Redesigning a nanobody against a tetrahydromethanopterin synthesis protein

The target is a bacterial tetrahydromethanopterin synthesis protein.

Target sequence: MIIEVIFSTVGEDGCPNFAPMGVTWGEEELIVRPFRDTHTYRNLIATGCGVANVTDDVLLFAQSALSDPVPPHFAAGQIGSVVLRDVCYWREVVVTEVGGSATRAEILCQVVGQGWRRPFLGFSRAKGAVIEAAILATRLHLHDEGEVEAAFRSYQEIVDKTGGEQEKEAMRYLRDYVRRWAVACAH

Starting nanobody, numbered sequentially along the chain: QVQLVESGGGLVQAGDSLRLSCAASGLTFKIYNMGWFRQAPGREREFVASINTVGKTSYGTDSVKGRFAISRDNAKNTMYLQMNSLKPEDTAVYYCAAIPAGRSVYSAQYWGQGTQVTVSS

Structure prediction before any mutation:
């Protein structure tokens, strides 16, 4: 089963990094599959640890997919990494094996700590639509403009029906990014 | 109960080699960074080498780097320090340490009792 998380790591320079990713969610283990040219990969190899943050903050998810935000955070309890302040549930993990292809790693992690701050309320169709829109926004070069427009129109309808202000703000952020990308490509 | 037990120390002459071992029990070895420290009489304990859970190594000084090599065998719950081209200034008690992942080597959680290494001229 794959769970969408914000995965946090800390670089050798002490700089925290927060990246959205789907993680394979085991009973006492996780598998993360970062591309080897990412901060997440470099930090995991350098420090051997990280935090899987389960959050319903889809605005942060969208921002983390398309930029490098540093949200409020606190020190992890069992490892030298950081936890999102606005987290529902988190797992502190340590890398035990590194494999995968030359371009995409497959990193096995053991769970060494966990905690809770607030409930994850359940399924939200609006939050799901934002997640899909954020994923599409990272892959614009793989789709024609019509496909992207149709998908975003469908996601927007779901957000309009079932979303709150956070989901609406996330969609505005993602649509603005798509617009800027289209302009950049026209030049 | 966590135990770290060093072995392989002894008396050798300058230029000789030694291999130290640290056998660990009572902890999940593969999730700890492991390290070697040393303390000469009248001096502060100093960092020698560490190895993280993915095999990345770090060394305390340039004089150690290139002569010493740290390694680990997670299947045997054992860490090693290969010491080559030993010098009299390497004379010290060598300690094994277990360090939580991602934390400073100076935040070691568990320590061994030490093994004496003596290098004569």
């Amino acid at each position: 089963m794959i769970i969408e998380v914000i995965f946090s790591t800390v670089g050798e320079d002490g700089c925290p990094n927060f990246a959205p990713m789907g993680v394979t969610w085991g009973e006492e283990e996780l598998i993360v599959r970062p591309f080897r040219d990412t901060h997440t990969y470099r930090n995991l190899i350098a420090t051997g640890c990280g935090v899987a943050n389960v959050t319903d903050d889809v605005l942060l998810f969208a921002q983390s997919a398309l930029s490098d935000p540093v949200p409020p955070h606190f020190a992890a309890g069992q490892i030298g990494s950081v936890v999102l302040r606005d987290v529902c549930y988190w797992r502190e993990v340590v890398v035990t094996e590194v494999g995968g292809s030359a371009t995409r790693a497959e990193i096995l992690c053991q769970v060494v700590g966990q905690g809770w701050r607030r409930p994850f309320l359940g399924f939200s169709r609006a939050k799901g639509a934002v997640i899909e829109a954020a994923i599409l926004a990272t892959r614009l070069h793989l789709h024609d403009e019509g496909e992207v427009e149709a998908a975003f129109r469908s996601y927007q309808e779901i957000v309009d029906k079932t979303g709150g202000e956070q989901e609406k703000e996330a969609m505005r952020y993602l649509r603005d990014y798509v617009r800027r990308w289209a302009v950049a490509c026209a030049h | 109960q966590v135990q770290l037990v060093e072995s392989g120390g002894g008396l050798v002459q300058a230029g000789d080699s030694l291999r130290l071992s640290c056998a660990a029990s009572g902890l999940t070895f593969k999730i700890y960074n492991m390290g070697w420290f040393r303390q000469a009489p009248g001096r502060e304990r100093e960092f020698v080498a560490s190895i993280n859970t993915v095999g990345k190594t770090s060394y305390g000084t340039d004089s150690v780097k290139g002569r010493f090599a740290i390694s680990r065998d997670n299947a045997k719950n054992t860490m090693y320090l290969q010491m080559n081209s030993l010098k009299p200034e390497d004379t010290a008690v060598y300690y094994c340490a277990a360090i939580p992942a991602g934390r400073s080597v100076y935040s070691a959680q568990y320590w061994g009792q030490g093994t004496q290494v003596t290098v004569s001229s």

None of these binders has been made or assayed, so every structure and binding effect is a prediction.

Problem: What does R103Y, in the binder's CDR3 loop, do to the starting design?

Solution: Predicted affinity is about the same, so the start remains the incumbent, the best design so far. Arg103 hydrogen bonds to the backbone of target Ala76 and Gly77 and rests against Ile79. Tyrosine loses those bonds but lies across Ile79 and Gly80, which may compensate.

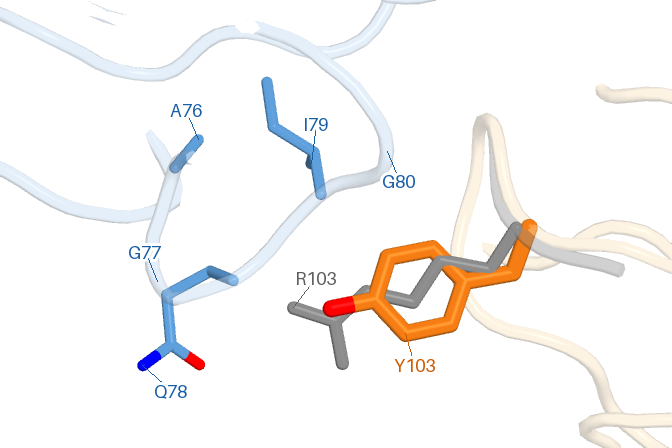
R103Y, with the old side chain in gray, the new one in orange and target Ala76 through Gly80 in blue. Here and below, any dashes link polar atoms that lie close in one sampled model; the text counts only contacts that most of the models share.

Problem: How does K30R in CDR1 fare together with A101P in CDR3?

Solution: The pair is predicted to weaken binding. Position 30 trades contact with target Thr96 for a hydrogen bond to Gln110, while proline keeps alanine's contacts. Elsewhere, binder Asn52 loses its hydrogen bonds to the backbone of target Ile45 and Ala46, and binder Val54 leaves Ile45. Neither substitution can be blamed alone.

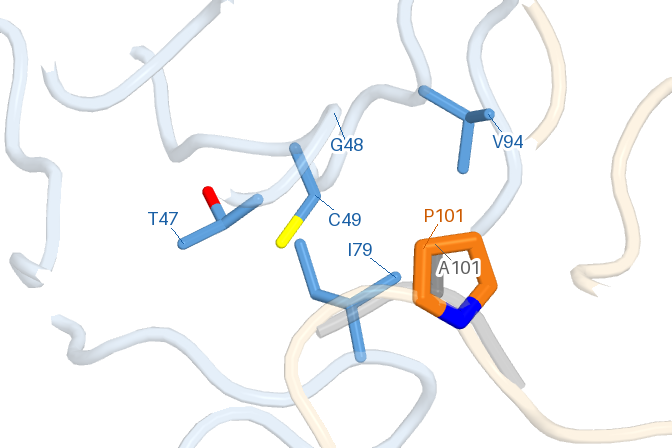
A101P near target Cys49, Ile79 and Val94.

Problem: What happens with I31S, a small polar side chain in CDR1?

Solution: Computed binding goes down sharply. Ile31 lies against target Val94, Gln110 and Val112, whereas the serine variant cannot be placed reliably. Serine probably offers too little nonpolar surface to cover the two valines.

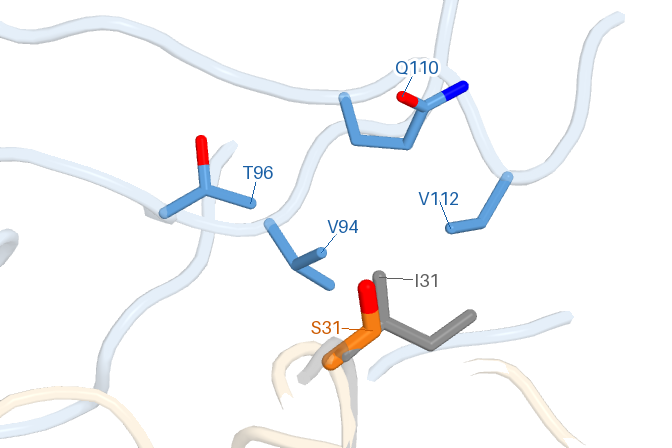
I31S facing target Val94, Gln110 and Val112.

Problem: Does P100I, which removes a proline ring from CDR3, matter?

Solution: The predicted effect is negative. Pro100 only grazes target Gln78, and isoleucine just brushes Gln78 and Ile79. These contacts do not explain the loss, though proline may help hold the loop's shape.

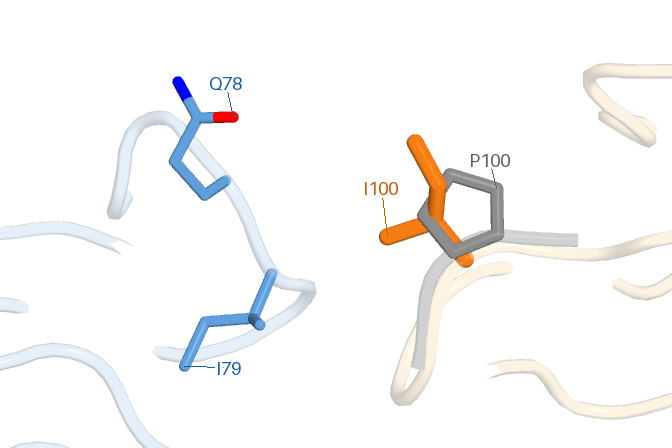
P100I beside target Gln78 and Ile79.

Problem: What comes of adding an aromatic ring to CDR3 with G102Y?

Solution: Predicted affinity decreases steeply. Gly102 makes light contact with target Thr47, Cys49 and Gly80, and with tyrosine no dependable binding arrangement emerges. There may be no room for a side chain here.

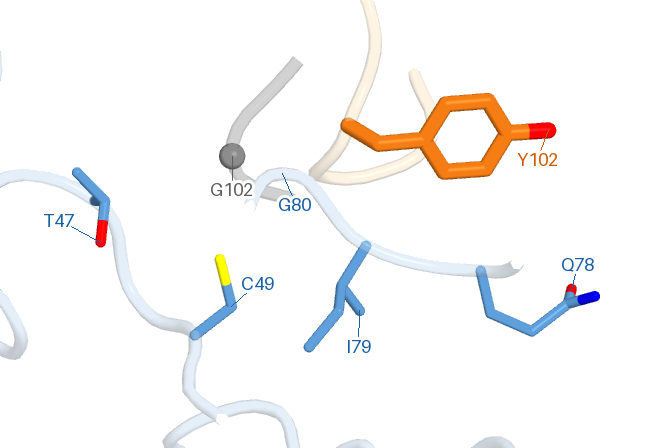
G102Y near target Thr47, Cys49 and Gly80.

Problem: K56R exchanges one positive side chain for another in CDR2. What changes?

Solution: This step is predicted to strengthen binding and gives a new incumbent. Both residues form a salt bridge with target Glu12 and lean on Ala46, so the contacts do not explain the gain. Arginine's broader charged group might meet the glutamate more favorably in this setting.

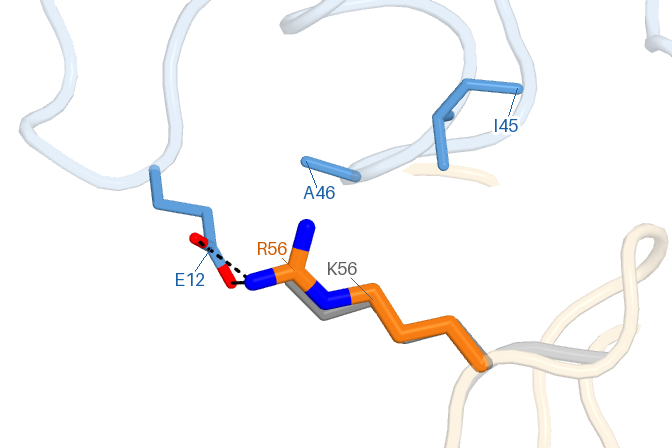
K56R with target Glu12, Ile45 and Ala46.

Problem: How does CDR1 respond to a negative charge, I31D?

Solution: The predicted effect is strongly negative. The incumbent's Ile31 touches target Val94 and Gln110, but with aspartate the binder's placement becomes uncertain. Pulling a charge out of water to face a valine is probably costly.

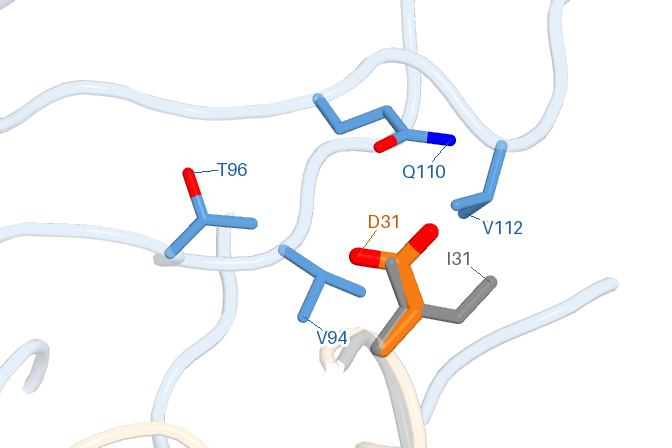
I31D overlaid on the incumbent's pose, near target Val94, Gln110 and Val112.

Problem: What does T53V do by swapping a hydroxyl for a methyl in CDR2?

Solution: Computed binding goes up, and Val53 joins Arg56 in the incumbent. Threonine touches target Val94 and hydrogen bonds to the Val95 backbone. Valine gives up that bond and nestles against Gly48 and Val94, while binder Asn52 loses its bond to target Ile45. A better nonpolar fit apparently outweighs the lost hydrogen bonds.

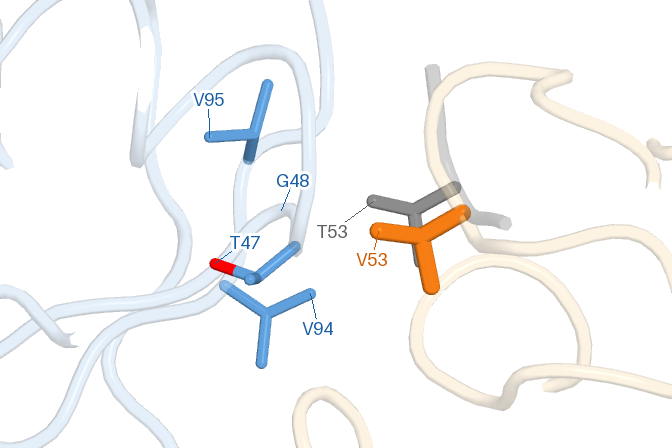
T53V near target Gly48, Val94 and Val95.

Problem: How does G102L, a flexible nonpolar side chain in CDR3, fare?

Solution: It is predicted to weaken binding greatly. Glycine's close approach to target Thr47, Cys49 and Gly80 gives way to an unreliable complex. As with tyrosine, crowding is a plausible cause.

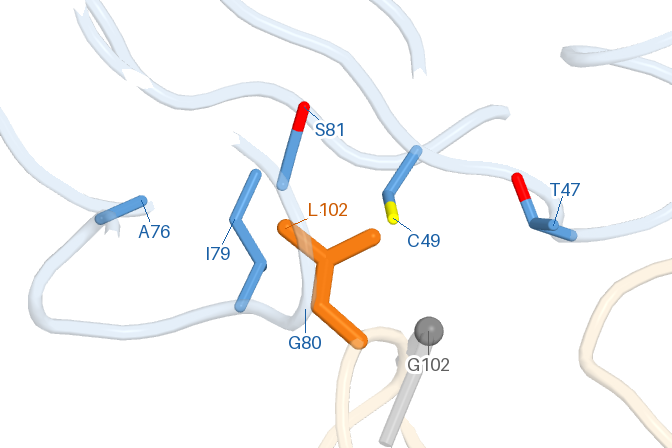
G102L overlaid on the incumbent's pose, near target Thr47, Cys49 and Gly80.

Problem: With Val53 in place, what does the reversal R56K do?

Solution: Predicted affinity hardly moves, and Arg56 stays. Lysine keeps the salt bridge to target Glu12 but loses contact with Ala46. Arginine's earlier advantage may therefore depend on the surrounding sequence.

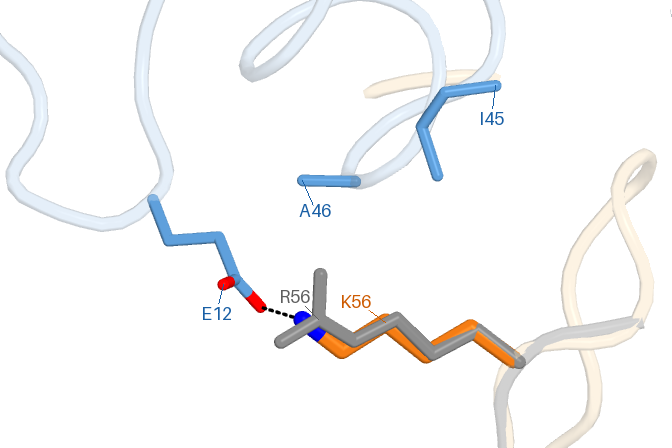
R56K with target Glu12, Ile45 and Ala46.

Problem: What follows from pairing I31H in CDR1 with G102S in CDR3?

Solution: Computed binding goes far down. Ile31 normally meets target Val94 and Gln110, and Gly102 skims Thr47, Cys49 and Gly80, but this variant has no trustworthy placement. Both positions have been sensitive alone, and this step cannot separate their effects.

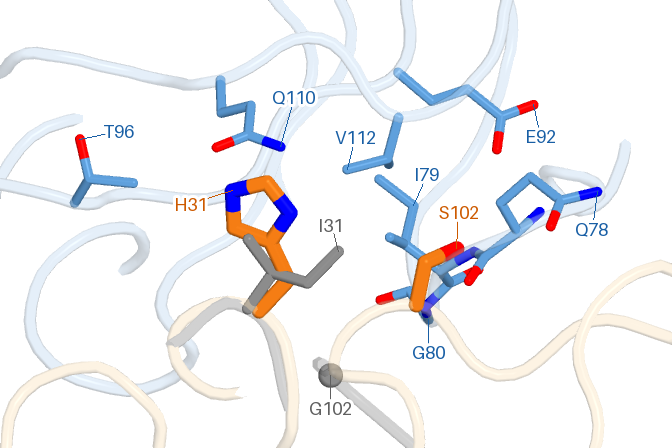
I31H and G102S overlaid on the incumbent's pose, with target Ile79, Gly80, Gln110 and Val112.

Problem: What about a compact polar side chain on its own, G102T?

Solution: Predicted affinity decreases sharply. With threonine in glycine's spot beside target Thr47, Cys49 and Gly80, the complex is again uncertain. Even modest bulk may be too much, or the loop may need backbone angles that only glycine adopts easily.

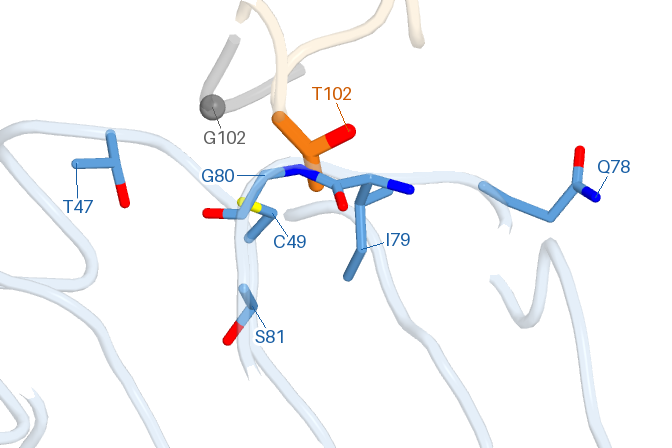
G102T overlaid on the incumbent's pose, near target Thr47, Cys49 and Gly80.

Problem: What happens when V54W and A101L enlarge side chains in CDR2 and CDR3?

Solution: Together they are predicted to weaken binding severely. Val54 sits against target Ile45 and Val95, while Ala101 touches target Cys49 and Val94 and shares a backbone hydrogen bond with Gly80. The bulkier variant finds no convincing fit, perhaps because one or both sites are overfilled.

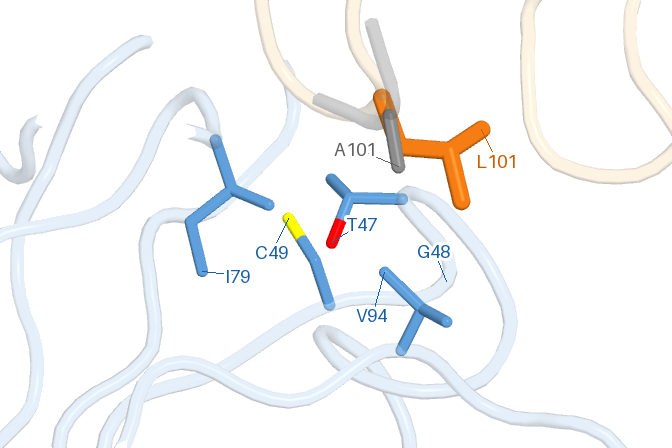
A101L near target Cys49, Ile79 and Val94.

Problem: How does the binder respond when R56Y and R103I remove two positive charges?

Solution: The predicted effect is large and negative. Tyr56 touches target Ile45 in place of the Glu12 salt bridge and Ala46 contact. Ile103 lies on target Ile79 and Gly80 without arginine's bonds to Ala76 and Gly77. Since R103Y loses those bonds at little cost, the salt bridge is a suspect, though no step isolates it.

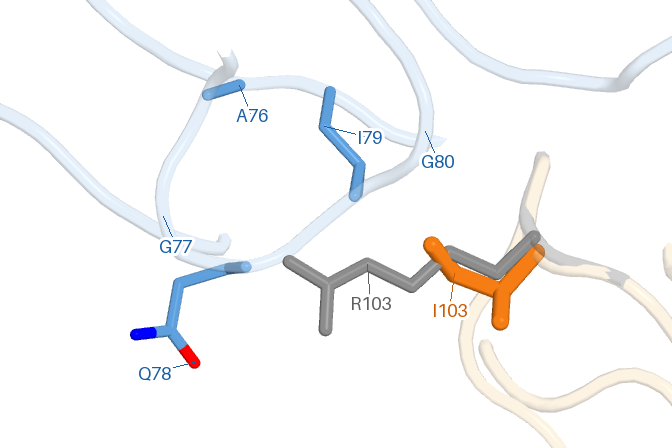
R103I alongside target Ala76 through Gly80.

Problem: Does T28H in CDR1 make a difference?

Solution: Computed binding stays about level, so the incumbent keeps Thr28. Threonine scarcely reaches target Gln110, whereas histidine settles against it. Added contact does not always bring a predicted gain.

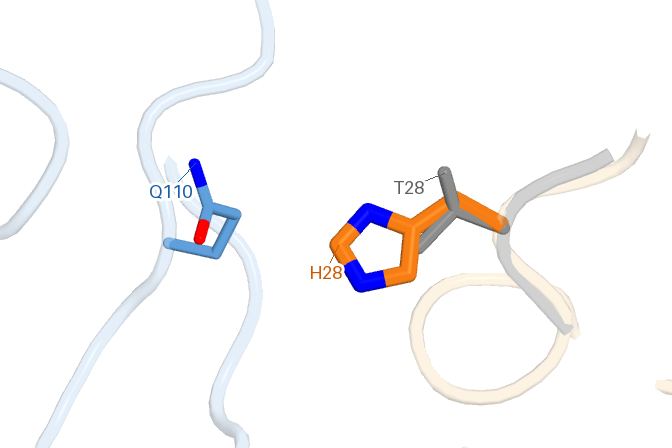
T28H beside target Gln110.

Problem: What does an aromatic ring do in CDR2, with V54Y alone?

Solution: Predicted affinity decreases greatly. Tyrosine keeps valine's contacts with target Ile45 and Val95 and adds a hydrogen bond to the Ile45 backbone. However, binder Lys30, Asn52 and Ala101 lose their respective links to target Thr96, Ala46 and Cys49. The ring seems to fit by displacing the wider interface.

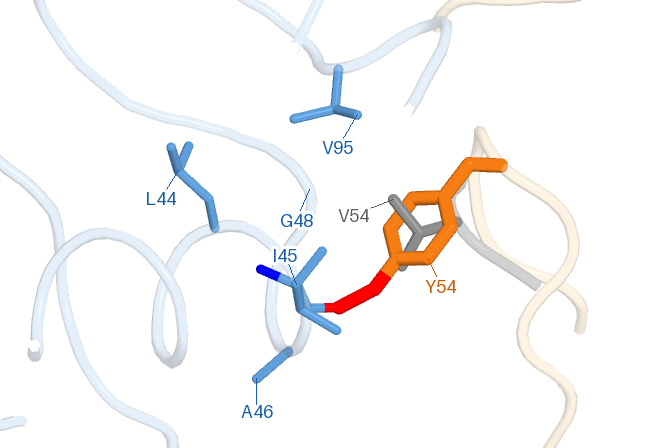
V54Y near target Ile45, Ala46 and Val95.

Problem: How do I31V and N33D act together in CDR1?

Solution: Predicted affinity increases, and both enter the incumbent. Val31 keeps isoleucine's contacts with target Val94 and Gln110 and also meets Val112. Position 33 has no lasting target contact before or after. Binder Val54 gains target Gly48, while binder Ala101 loses target Cys49. This suggests a small repositioning, but neither substitution can take the credit alone.

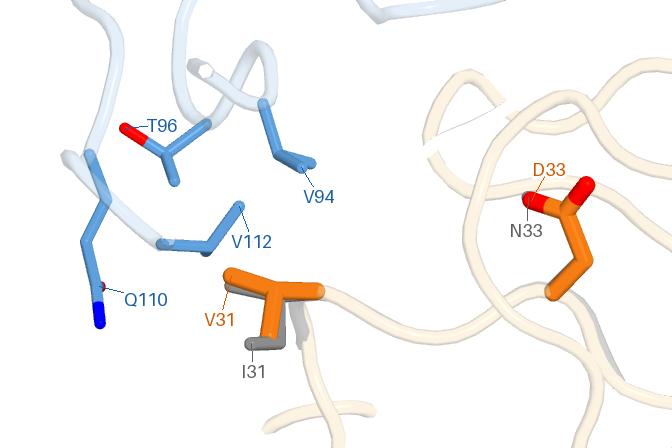
I31V and N33D, with target Val94, Gln110 and Val112.

The best design overall carries I31V, N33D, T53V and K56R. It is predicted to bind far more strongly than the start, with a confidently modelled interface.

Final sequence: QVQLVESGGGLVQAGDSLRLSCAASGLTFKVYDMGWFRQAPGREREFVASINVVGRTSYGTDSVKGRFAISRDNAKNTMYLQMNSLKPEDTAVYYCAAIPAGRSVYSAQYWGQGTQVTVSS

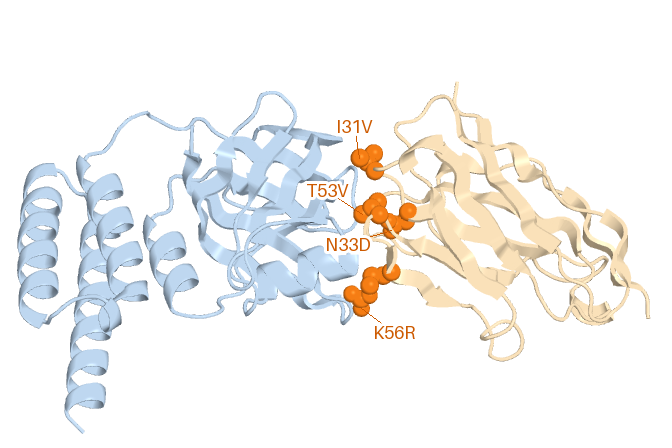
The final complex, with the target in pale blue, the binder in pale orange and the substituted side chains as orange spheres.

The predictions favor compact nonpolar side chains around the target's Val94 strand. Binder Val31 covers target Val94, Gln110 and Val112, while binder Val53 and Val54 span from target Gly48 to Val94 and Val95. Binder Ala101 also meets Val94, and binder Lys30 rests on target Thr96.

Around this patch, the favored design makes polar links. A positive residue at binder position 56, arginine or possibly lysine, pairs with target Glu12. Binder Asn52, Ala101 and Arg103 hydrogen bond to the target backbone at Ala46 and along the loop from Ala76 to Gly80, though tyrosine serves about as well at 103 in the starting design.

The predictions also favor keeping the binder's Pro100 and especially Gly102, however faint their contacts. They argue against polar or charged residues at 31, aromatic bulk at 54, and removing the charges at 56 and 103 together.